# Minibinder recognition of a Variovorax OB type 2 domain protein

The target is the transport-associated OB type 2 domain-containing protein from Variovorax.

Target sequence: MLLRDGRIEQVGSPPEIFERPRSAFVAGFIGTPPMNLMEMTVHRLDDGQCELRGGGGSVRVDARRFALDGRERVTLGVRPAHLRIDTEAGRDGGFAGEVLLVEYLGNEVLVSVGQGSEEIAVLLPSAGSPRLGERLHVVADAQQVHLFDVESGASLLRSGTALH

Starting binder: SLSNVTPKQKQDLLEFMDELFEAYENAIKNGKASEKWIEQYKELKPLYKEYKKEFEKKPPNPKIMERILRRLHGWFARQ

Here is the predicted structure of the unmutated complex.
């Protein structure tokens, strides 16, 4: 039983604890496959959005979901399972690169996509998996990304923000 | 690298495992734990106890801590 601010906090289920790591280190340590973690620069846009740039790509997020507090840099976290290959050209954002490694995990493959010194892993079905050297465009589900403080590694997700 | 894990990161991992173990124990106590969760609990428990014991040493042995971290990381990777 946990007490915080004079209130009893209900213990979460094991899956709930796994899904909401409170630090970047834990997020990368416990994932299977491990969460992608990369440092991004923050570029504020109109209407409470911001664009995160880094790793040879970008992601747009609703800044109101996160305690950004004027930060210029954050650590972006995204699970390989929450990435997809974008086959329809013309969409903003995402990460472009070349297939560097394909690891077979049974029904799925873990595909490492890289450009320069940056690399992102994507979880795809084994059927129709991409080939080594193929260029891919990887996009994240913006509702499934995590942001962490670069220095402390603490999650920046605002307390009480509904997950929709 | 597991050889470069900072004291803050070790504390964060301890807090995570404390919370995770409380969740397993609560689910088991209330009859809500699946066979999978019970197996995970039994497998993780000795590693968690080793980690906590080493973490509390003054000071922890760096080589022992690294070995425990590698075993924990490997276990999480297999889930």
């Amino acid at each position: 039983m946990l007490l915080r601010d004079g209130r009893i906090e209900q213990v979460g289920s094991p899956p709930e604890i796994f899904e909401r790591p409170r630090s970047a280190f834990v997020a990368g340590f416990i994932g299977t496959p491990p969460m992608n973690l990369m440092e991004m620069t923050v570029h504020r846009l109109d209407d409470g959005q911001c664009e995160l740039r880094g790793g040879g790509g970008s992601v747009r997020v609703d800044a109101r979901r996160f305690a950004l507090d004027g930060r210029e840099r954050v650590t972006l976290g995204v699970r390989p399972a929450h990435l997809r290959i974008d086959t329809e050209a013309g969409r903003d954002g995402g990460f472009a690169g070349e297939v560097l490694l394909v690891e077979y995990l049974g029904n799925e493959v873990l595909v490492s996509v890289g450009q320069g010194s940056e690399e992102i892993a994507v979880l795809l079905p084994s059927a129709g998996s991409p080939r080594l050297g193929e260029r891919l465009h990887v996009v994240a589900d913006a509702q499934q990304v995590h942001l962490f403080d670069v220095e402390s590694g603490a999650s920046l997700l605002r307390s009480g923000t509904a997950l929709h | 690298s597991l050889s470069n894990v900072t004291p803050k990161q070790k504390q964060d991992l301890l807090e995570f495992m404390d919370e995770l173990f409380e969740a397993y124990e609560n689910a088991i106590k209330n009859g809500k734990a699946s066979e999978k969760w019970i197996e995970q609990y039994k497998e993780l428990k000795p590693l968690y106890k080793e980690y906590k014991k080493e973490f509390e040493k003054k000071p922890p042995n760096p080589k022992i801590m690294e070995r425990i971290l590698r075993r924990l990381h490997g276990w999480f990777a297999r889930q």

All structures are computed, and every verdict on whether binding rises, falls or holds is a prediction rather than a measurement.

## 1. E22G

The prediction is that E22G leaves binding essentially unchanged. Glu22, in the binder's first helix, rests against target Val11. Glycine gives up that contact, and binder Ala23 also loses touch with target Ser13. Neither contact appears essential, and the starting binder remains the parent sequence.

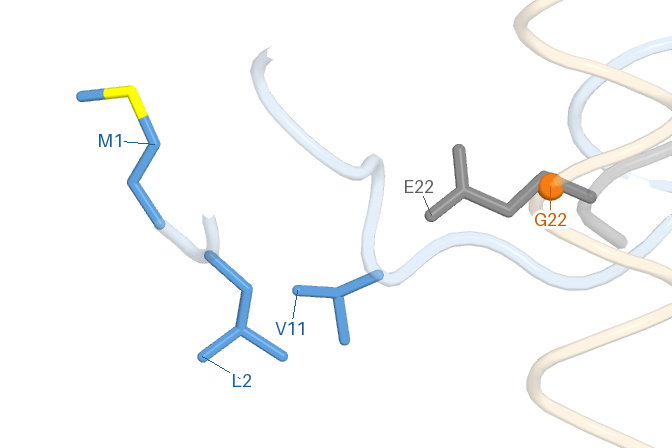
E22G near target Met1, Leu2 and Val11, with the old side chain gray, the new one orange and target residues blue, as in all the close-ups. Each close-up shows one of several predicted models, with close polar atoms joined by dashes; the text counts only contacts that most of the models share.

## 2. A23M

Set against the parent sequence, A23M roughly matches it in predicted binding. Binder Ala23 lies on target Ser13 and Pro14, and the longer methionine also reaches Ile17. The binder shifts, however, so that its Leu20 and Tyr24 leave target Pro14 and its Glu22 leaves Val11. Gain and loss seem to cancel, and alanine stays.

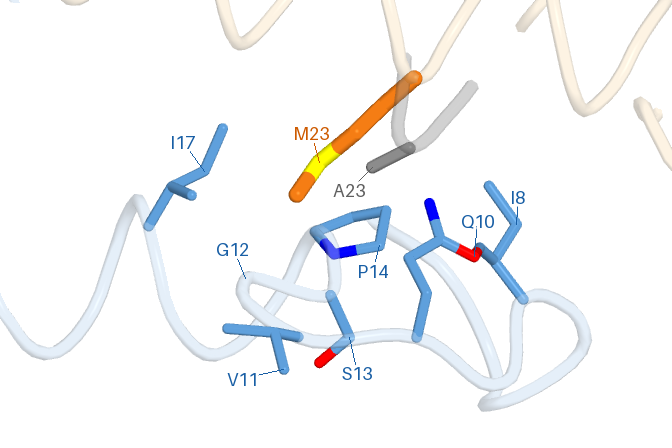
A23M with target Ile8, Gln10 to Pro14, and Ile17.

## 3. L20F

Should L20F be adopted, the target is expected to be held more tightly. Leu20, in the first helix, meets a nonpolar patch of target Pro14, Ile17 and Phe18. Phenylalanine retains only Pro14 and Ile17, while binder Asp12 loses its hydrogen bond to target Ser23. A broad ring may cover the proline well, but the contacts do not explain the gain. This candidate becomes the parent sequence.

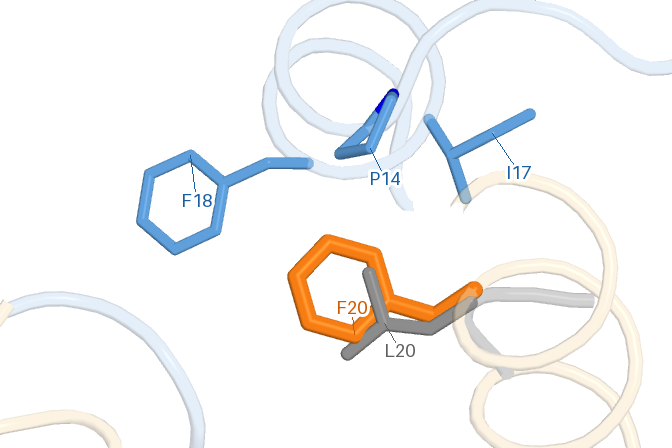
L20F beside target Pro14, Ile17 and Phe18.

## 4. M17A+F20L

The calculation suggests that M17A+F20L strengthens binding. Restored Leu20 regains target Phe18, while binder position 17 has no lasting target contact as either residue. In the third helix, Trp75 now meets target Phe18, and Phe76 and Ala77 form backbone-to-backbone hydrogen bonds with target Gly31 and Thr32, respectively. Binder Leu69 and Leu72 release target Phe29, and Ala23 releases Ser13.

This candidate differs from the starting binder only by M17A, which points to an indirect benefit from alanine, perhaps in how the helices settle together. It is the new parent sequence.

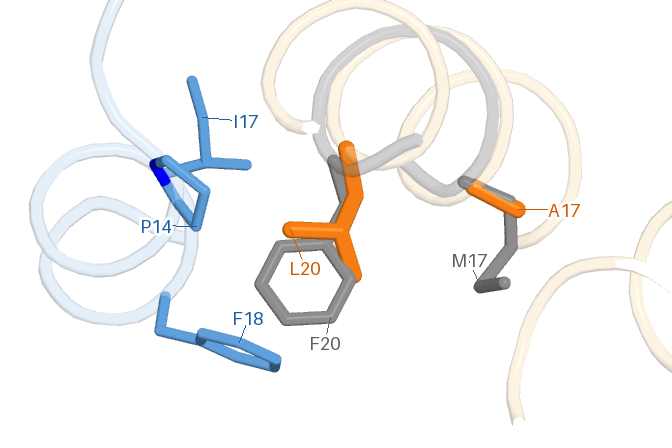
F20L and M17A, with target Pro14, Ile17 and Phe18.

## 5. L13T+F16L+A23P+Y24V

The replacement set L13T+F16L+A23P+Y24V falls far below the parent sequence in predicted binding. No reliable bound arrangement emerges, so the new contacts are unknown. In the parent sequence, Leu13 covers target Phe29, Phe16 lies among target Ile17, Phe18, Val26 and Ile30, and Ala23 and Tyr24 meet target Pro14. Smaller side chains could hollow out this nonpolar face, and proline could disrupt the first helix. The causes cannot be separated, and the set is dropped.

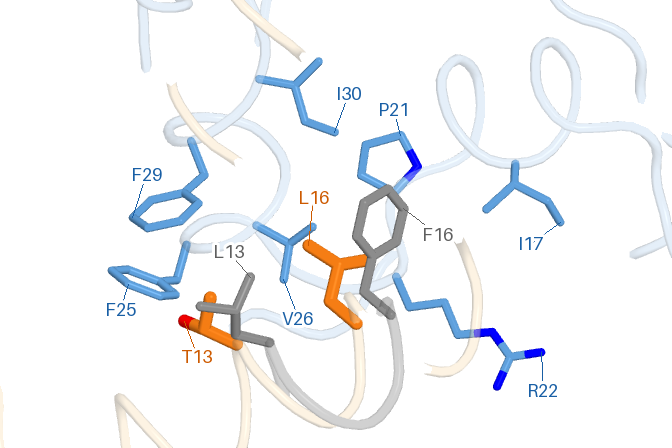
F16L and L13T, laid onto the earlier design's pose, with target Ile17, Pro21, Arg22, Phe25, Val26, Phe29 and Ile30.

## 6. L2V+K8P+L20A+Q79S

With L2V+K8P+L20A+Q79S in place, the modelled hold on the target is far weaker. Binder Ala20 only grazes target Ile17, where leucine covered Pro14, Ile17 and Phe18. Val2, in the binder's opening loop, loses target Phe29, while terminal Ser79 still meets Phe18. Binder position 8 has no stable contact either way, though proline may disturb the first helix. Lost nonpolar coverage is a plausible cause, but no replacement is isolated, and none is kept.

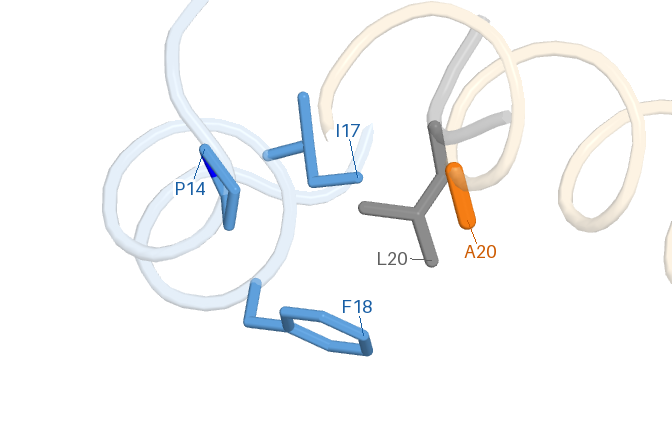
L20A facing target Pro14, Ile17 and Phe18.

## 7. E22A+L44F+K53E+R70E

The expectation is that E22A+L44F+K53E+R70E strengthens binding. In the parent sequence, Glu22 touches target Val11 and hydrogen-bonds to the backbone of target Met1, whereas alanine merely brushes Val11. Binder positions 44 and 53 in the second helix, and 70 in the third, make no sustained target contact before or after.

Elsewhere, binder Glu15 gains a salt bridge with target Arg22, and Ala23 recovers target Ser13. A more negative binder may suit that arginine, or internal packing may improve, but credit belongs to the whole set. It is carried forward as the parent sequence.

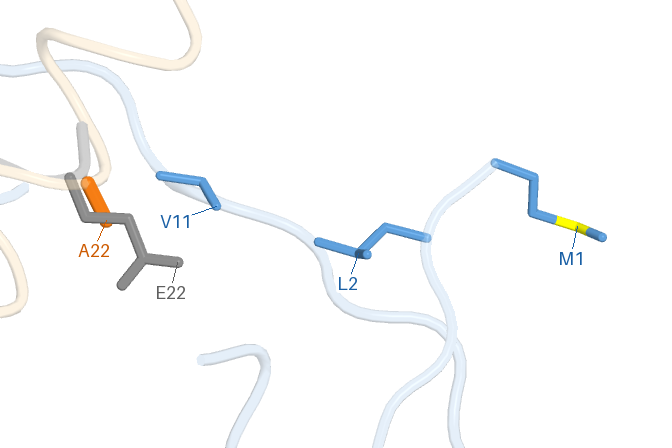
E22A near target Met1, Leu2 and Val11.

## 8. L13W+E19K

Compared with the parent sequence, L13W+E19K is predicted to bind far more weakly, and the model cannot place it with confidence. Binder Leu13 normally fits against target Phe25 and Phe29, where tryptophan may be too bulky. Binder Glu19 lies on target Ile17 and pairs with Arg22, which lysine would be expected to repel. Either change could be responsible, and both are discarded.

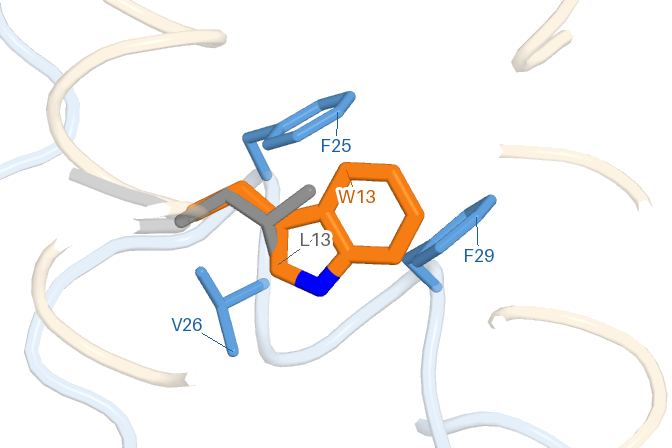
L13W beside target Phe25, Val26 and Phe29.

## 9. W37E+H73Q+A77S+Q79L

Should W37E+H73Q+A77S+Q79L be adopted, the predicted grip on the target loosens. Trp37, in the binder's second helix, covers target Pro14 and Pro15, which glutamate scarcely reaches. Binder Gln73 and Leu79 preserve contact with target Phe29 and Phe18, respectively. Ser77 touches target Thr32 but lacks alanine's backbone hydrogen bonds to Phe29 and Thr32, and the bond from binder Phe76 to target Gly31 also disappears. Binder Leu72 gains Phe29 as Leu2 loses it. Both the exposed prolines and the broken backbone pairing may contribute, and the parent sequence stands.

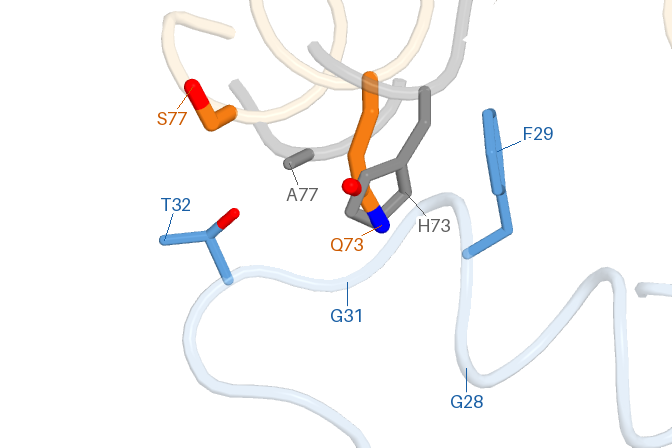
A77S and H73Q with target Gly28, Phe29, Gly31 and Thr32.

## 10. D12H+Y24M

The forecast is that D12H+Y24M weakens binding greatly. Binder Asp12 sits against target Ser23, whereas histidine lies on Phe25. Binder Val5 and Leu13 lose that ring, Val5 moves to target Phe29, and Leu2 leaves it. Met24 keeps tyrosine's contact with target Pro14, and binder Trp37 gains Phe18. Histidine may displace better nonpolar partners of Phe25, although the loss of the tyrosine ring could matter too. The pair is not retained.

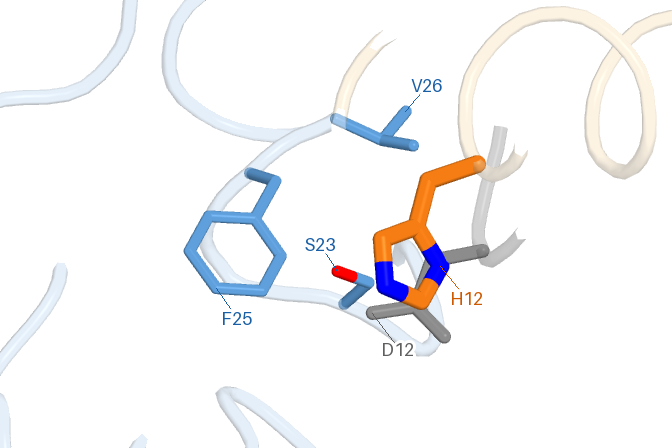
D12H near target Ser23, Phe25 and Val26.

## 11. K10G

In predicted standing, K10G is about level with the parent sequence. Position 10 in the binder's first helix has no persistent target contact as lysine or glycine. Glycine tends to destabilize helices, but no clear cost shows here. Lysine remains.

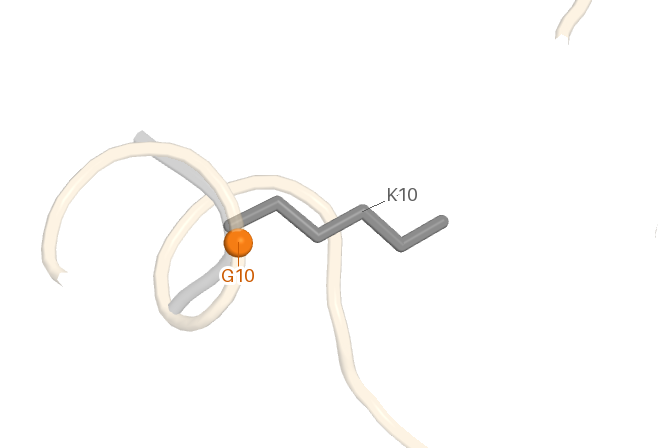
K10G, with no target residue close enough to draw.

## 12. S34T

If S34T is introduced, the target should be held about as tightly, according to the model. Ser34 lies in the loop between the binder's first two helices, and neither it nor the similar threonine engages the target. The parent sequence is unchanged.

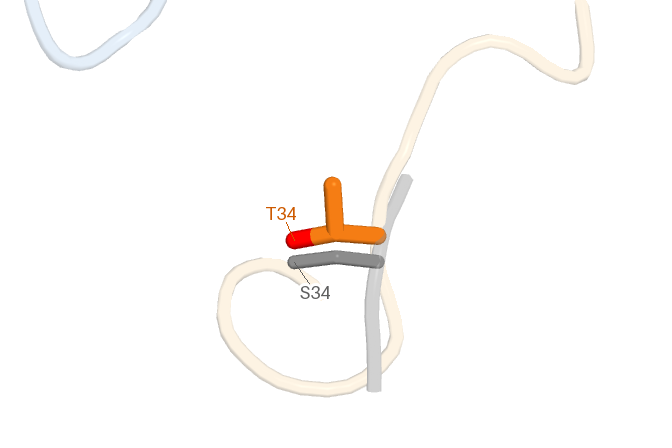
S34T, with no target residue near enough to show.

## 13. Q9D

The prediction is that Q9D makes little difference to binding. Gln9, early in the binder's first helix, touches target Phe25, and the shorter, charged aspartate does too. This contact apparently does not depend on the amide. Glutamine is kept.

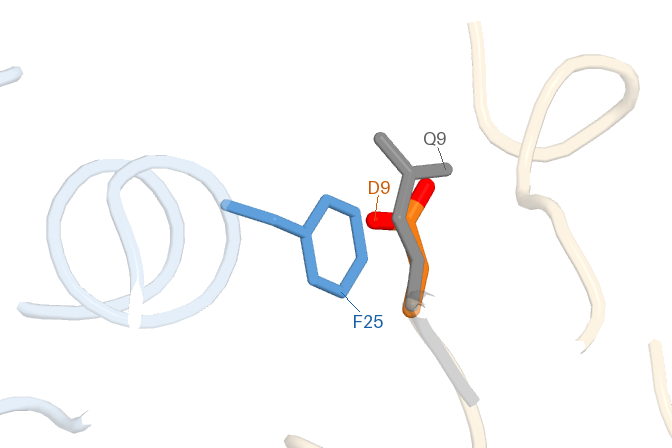
Q9D beside target Phe25.

## 14. A23G+W37R

The set A23G+W37R underperforms the parent sequence in computed binding. Binder Ala23 rests on target Ser13 and Pro14, while glycine only skims Val11, Gly12, Pro14 and Ile17. Arg37 still contacts target Pro14 and Pro15, and binder Glu19 loses its salt bridge to target Arg22. Glycine may loosen the helix, and arginine may cover prolines less well than a flat indole does. Neither replacement is carried forward.

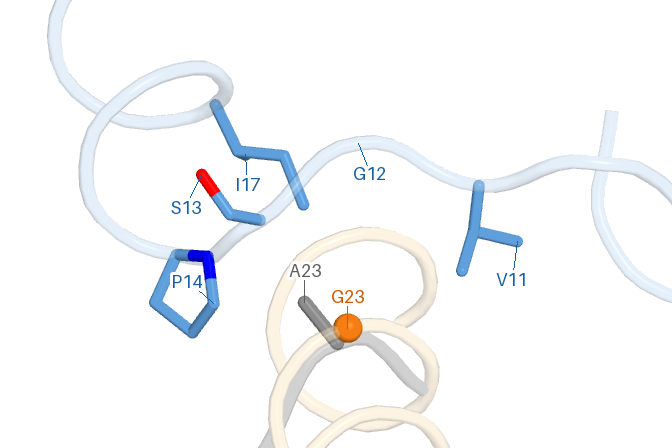
A23G with target Val11, Gly12, Ser13, Pro14 and Ile17.

## 15. Y24H+A77G

Should Y24H+A77G be adopted, a weaker hold on the target is predicted. Binder His24 still meets target Pro14. Gly77 makes only glancing contact with target Thr32, and the backbone hydrogen bonds from binder positions 76 and 77 vanish. Binder Leu13 loses target Phe25 and Trp75 loses Phe18, while Trp37 gains Ser13 and Leu72 gains Phe29. Alanine favors a helix more than glycine or serine, so it may hold the backbone ready for pairing, though position 77 never changes alone. The parent sequence stays.

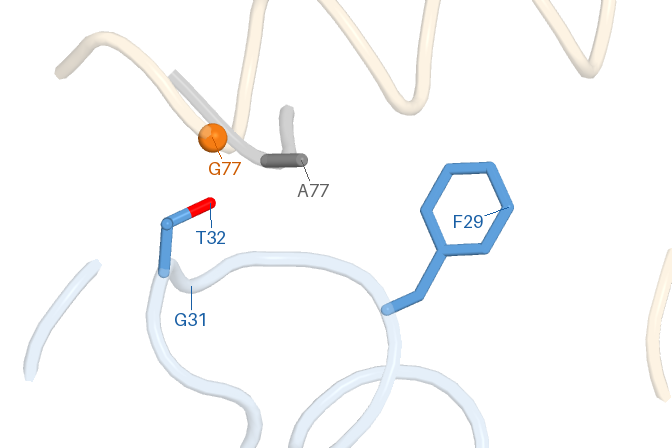
A77G beside target Phe29, Gly31 and Thr32.

## The resulting design

The best design is candidate 7, which differs from the start by M17A+E22A+L44F+K53E+R70E. Its interface is modelled with confidence, and its predicted binding is far stronger than the starting binder's.

Final binder: SLSNVTPKQKQDLLEFADELFAAYENAIKNGKASEKWIEQYKEFKPLYKEYKEEFEKKPPNPKIMERILERLHGWFARQ

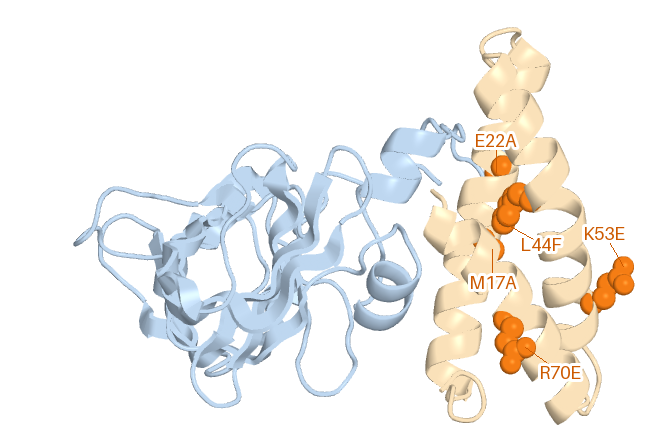
The final complex, with the target pale blue, the binder pale orange and side chains that differ from the start as orange spheres.

## What the target asks of a binder

The predictions favor broad nonpolar coverage of two short target helices. Binder Phe16 sits centrally against target Ile17, Phe18, Pro21, Val26 and Ile30. Leu13 covers target Phe25 and Phe29, and a large nonpolar residue at position 20, leucine in the best design, covers Pro14, Ile17 and Phe18. Aromatic Tyr24 and Trp37 meet the target's Pro14–Pro15 stretch, with small Ala23 alongside.

From the third helix, the favored arrangement puts binder Trp75 and Phe76 against target Phe18, and pairs the backbone of Phe76 and Ala77 with target Phe29, Gly31 and Thr32. Acidic Glu15 and Glu19 complement target Arg22. Binder positions 9, 10, 22 and 34 tolerate the replacements tried, and changes away from the interface, such as Ala17, can help.

The predictions disfavor sets that shrink the central nonpolar residues, enlarge position 12 or 13, make position 19 positive, put a charge at 37, replace Ala77 or introduce helical prolines. Each of these warnings comes from combined replacements, so the individual costs remain uncertain.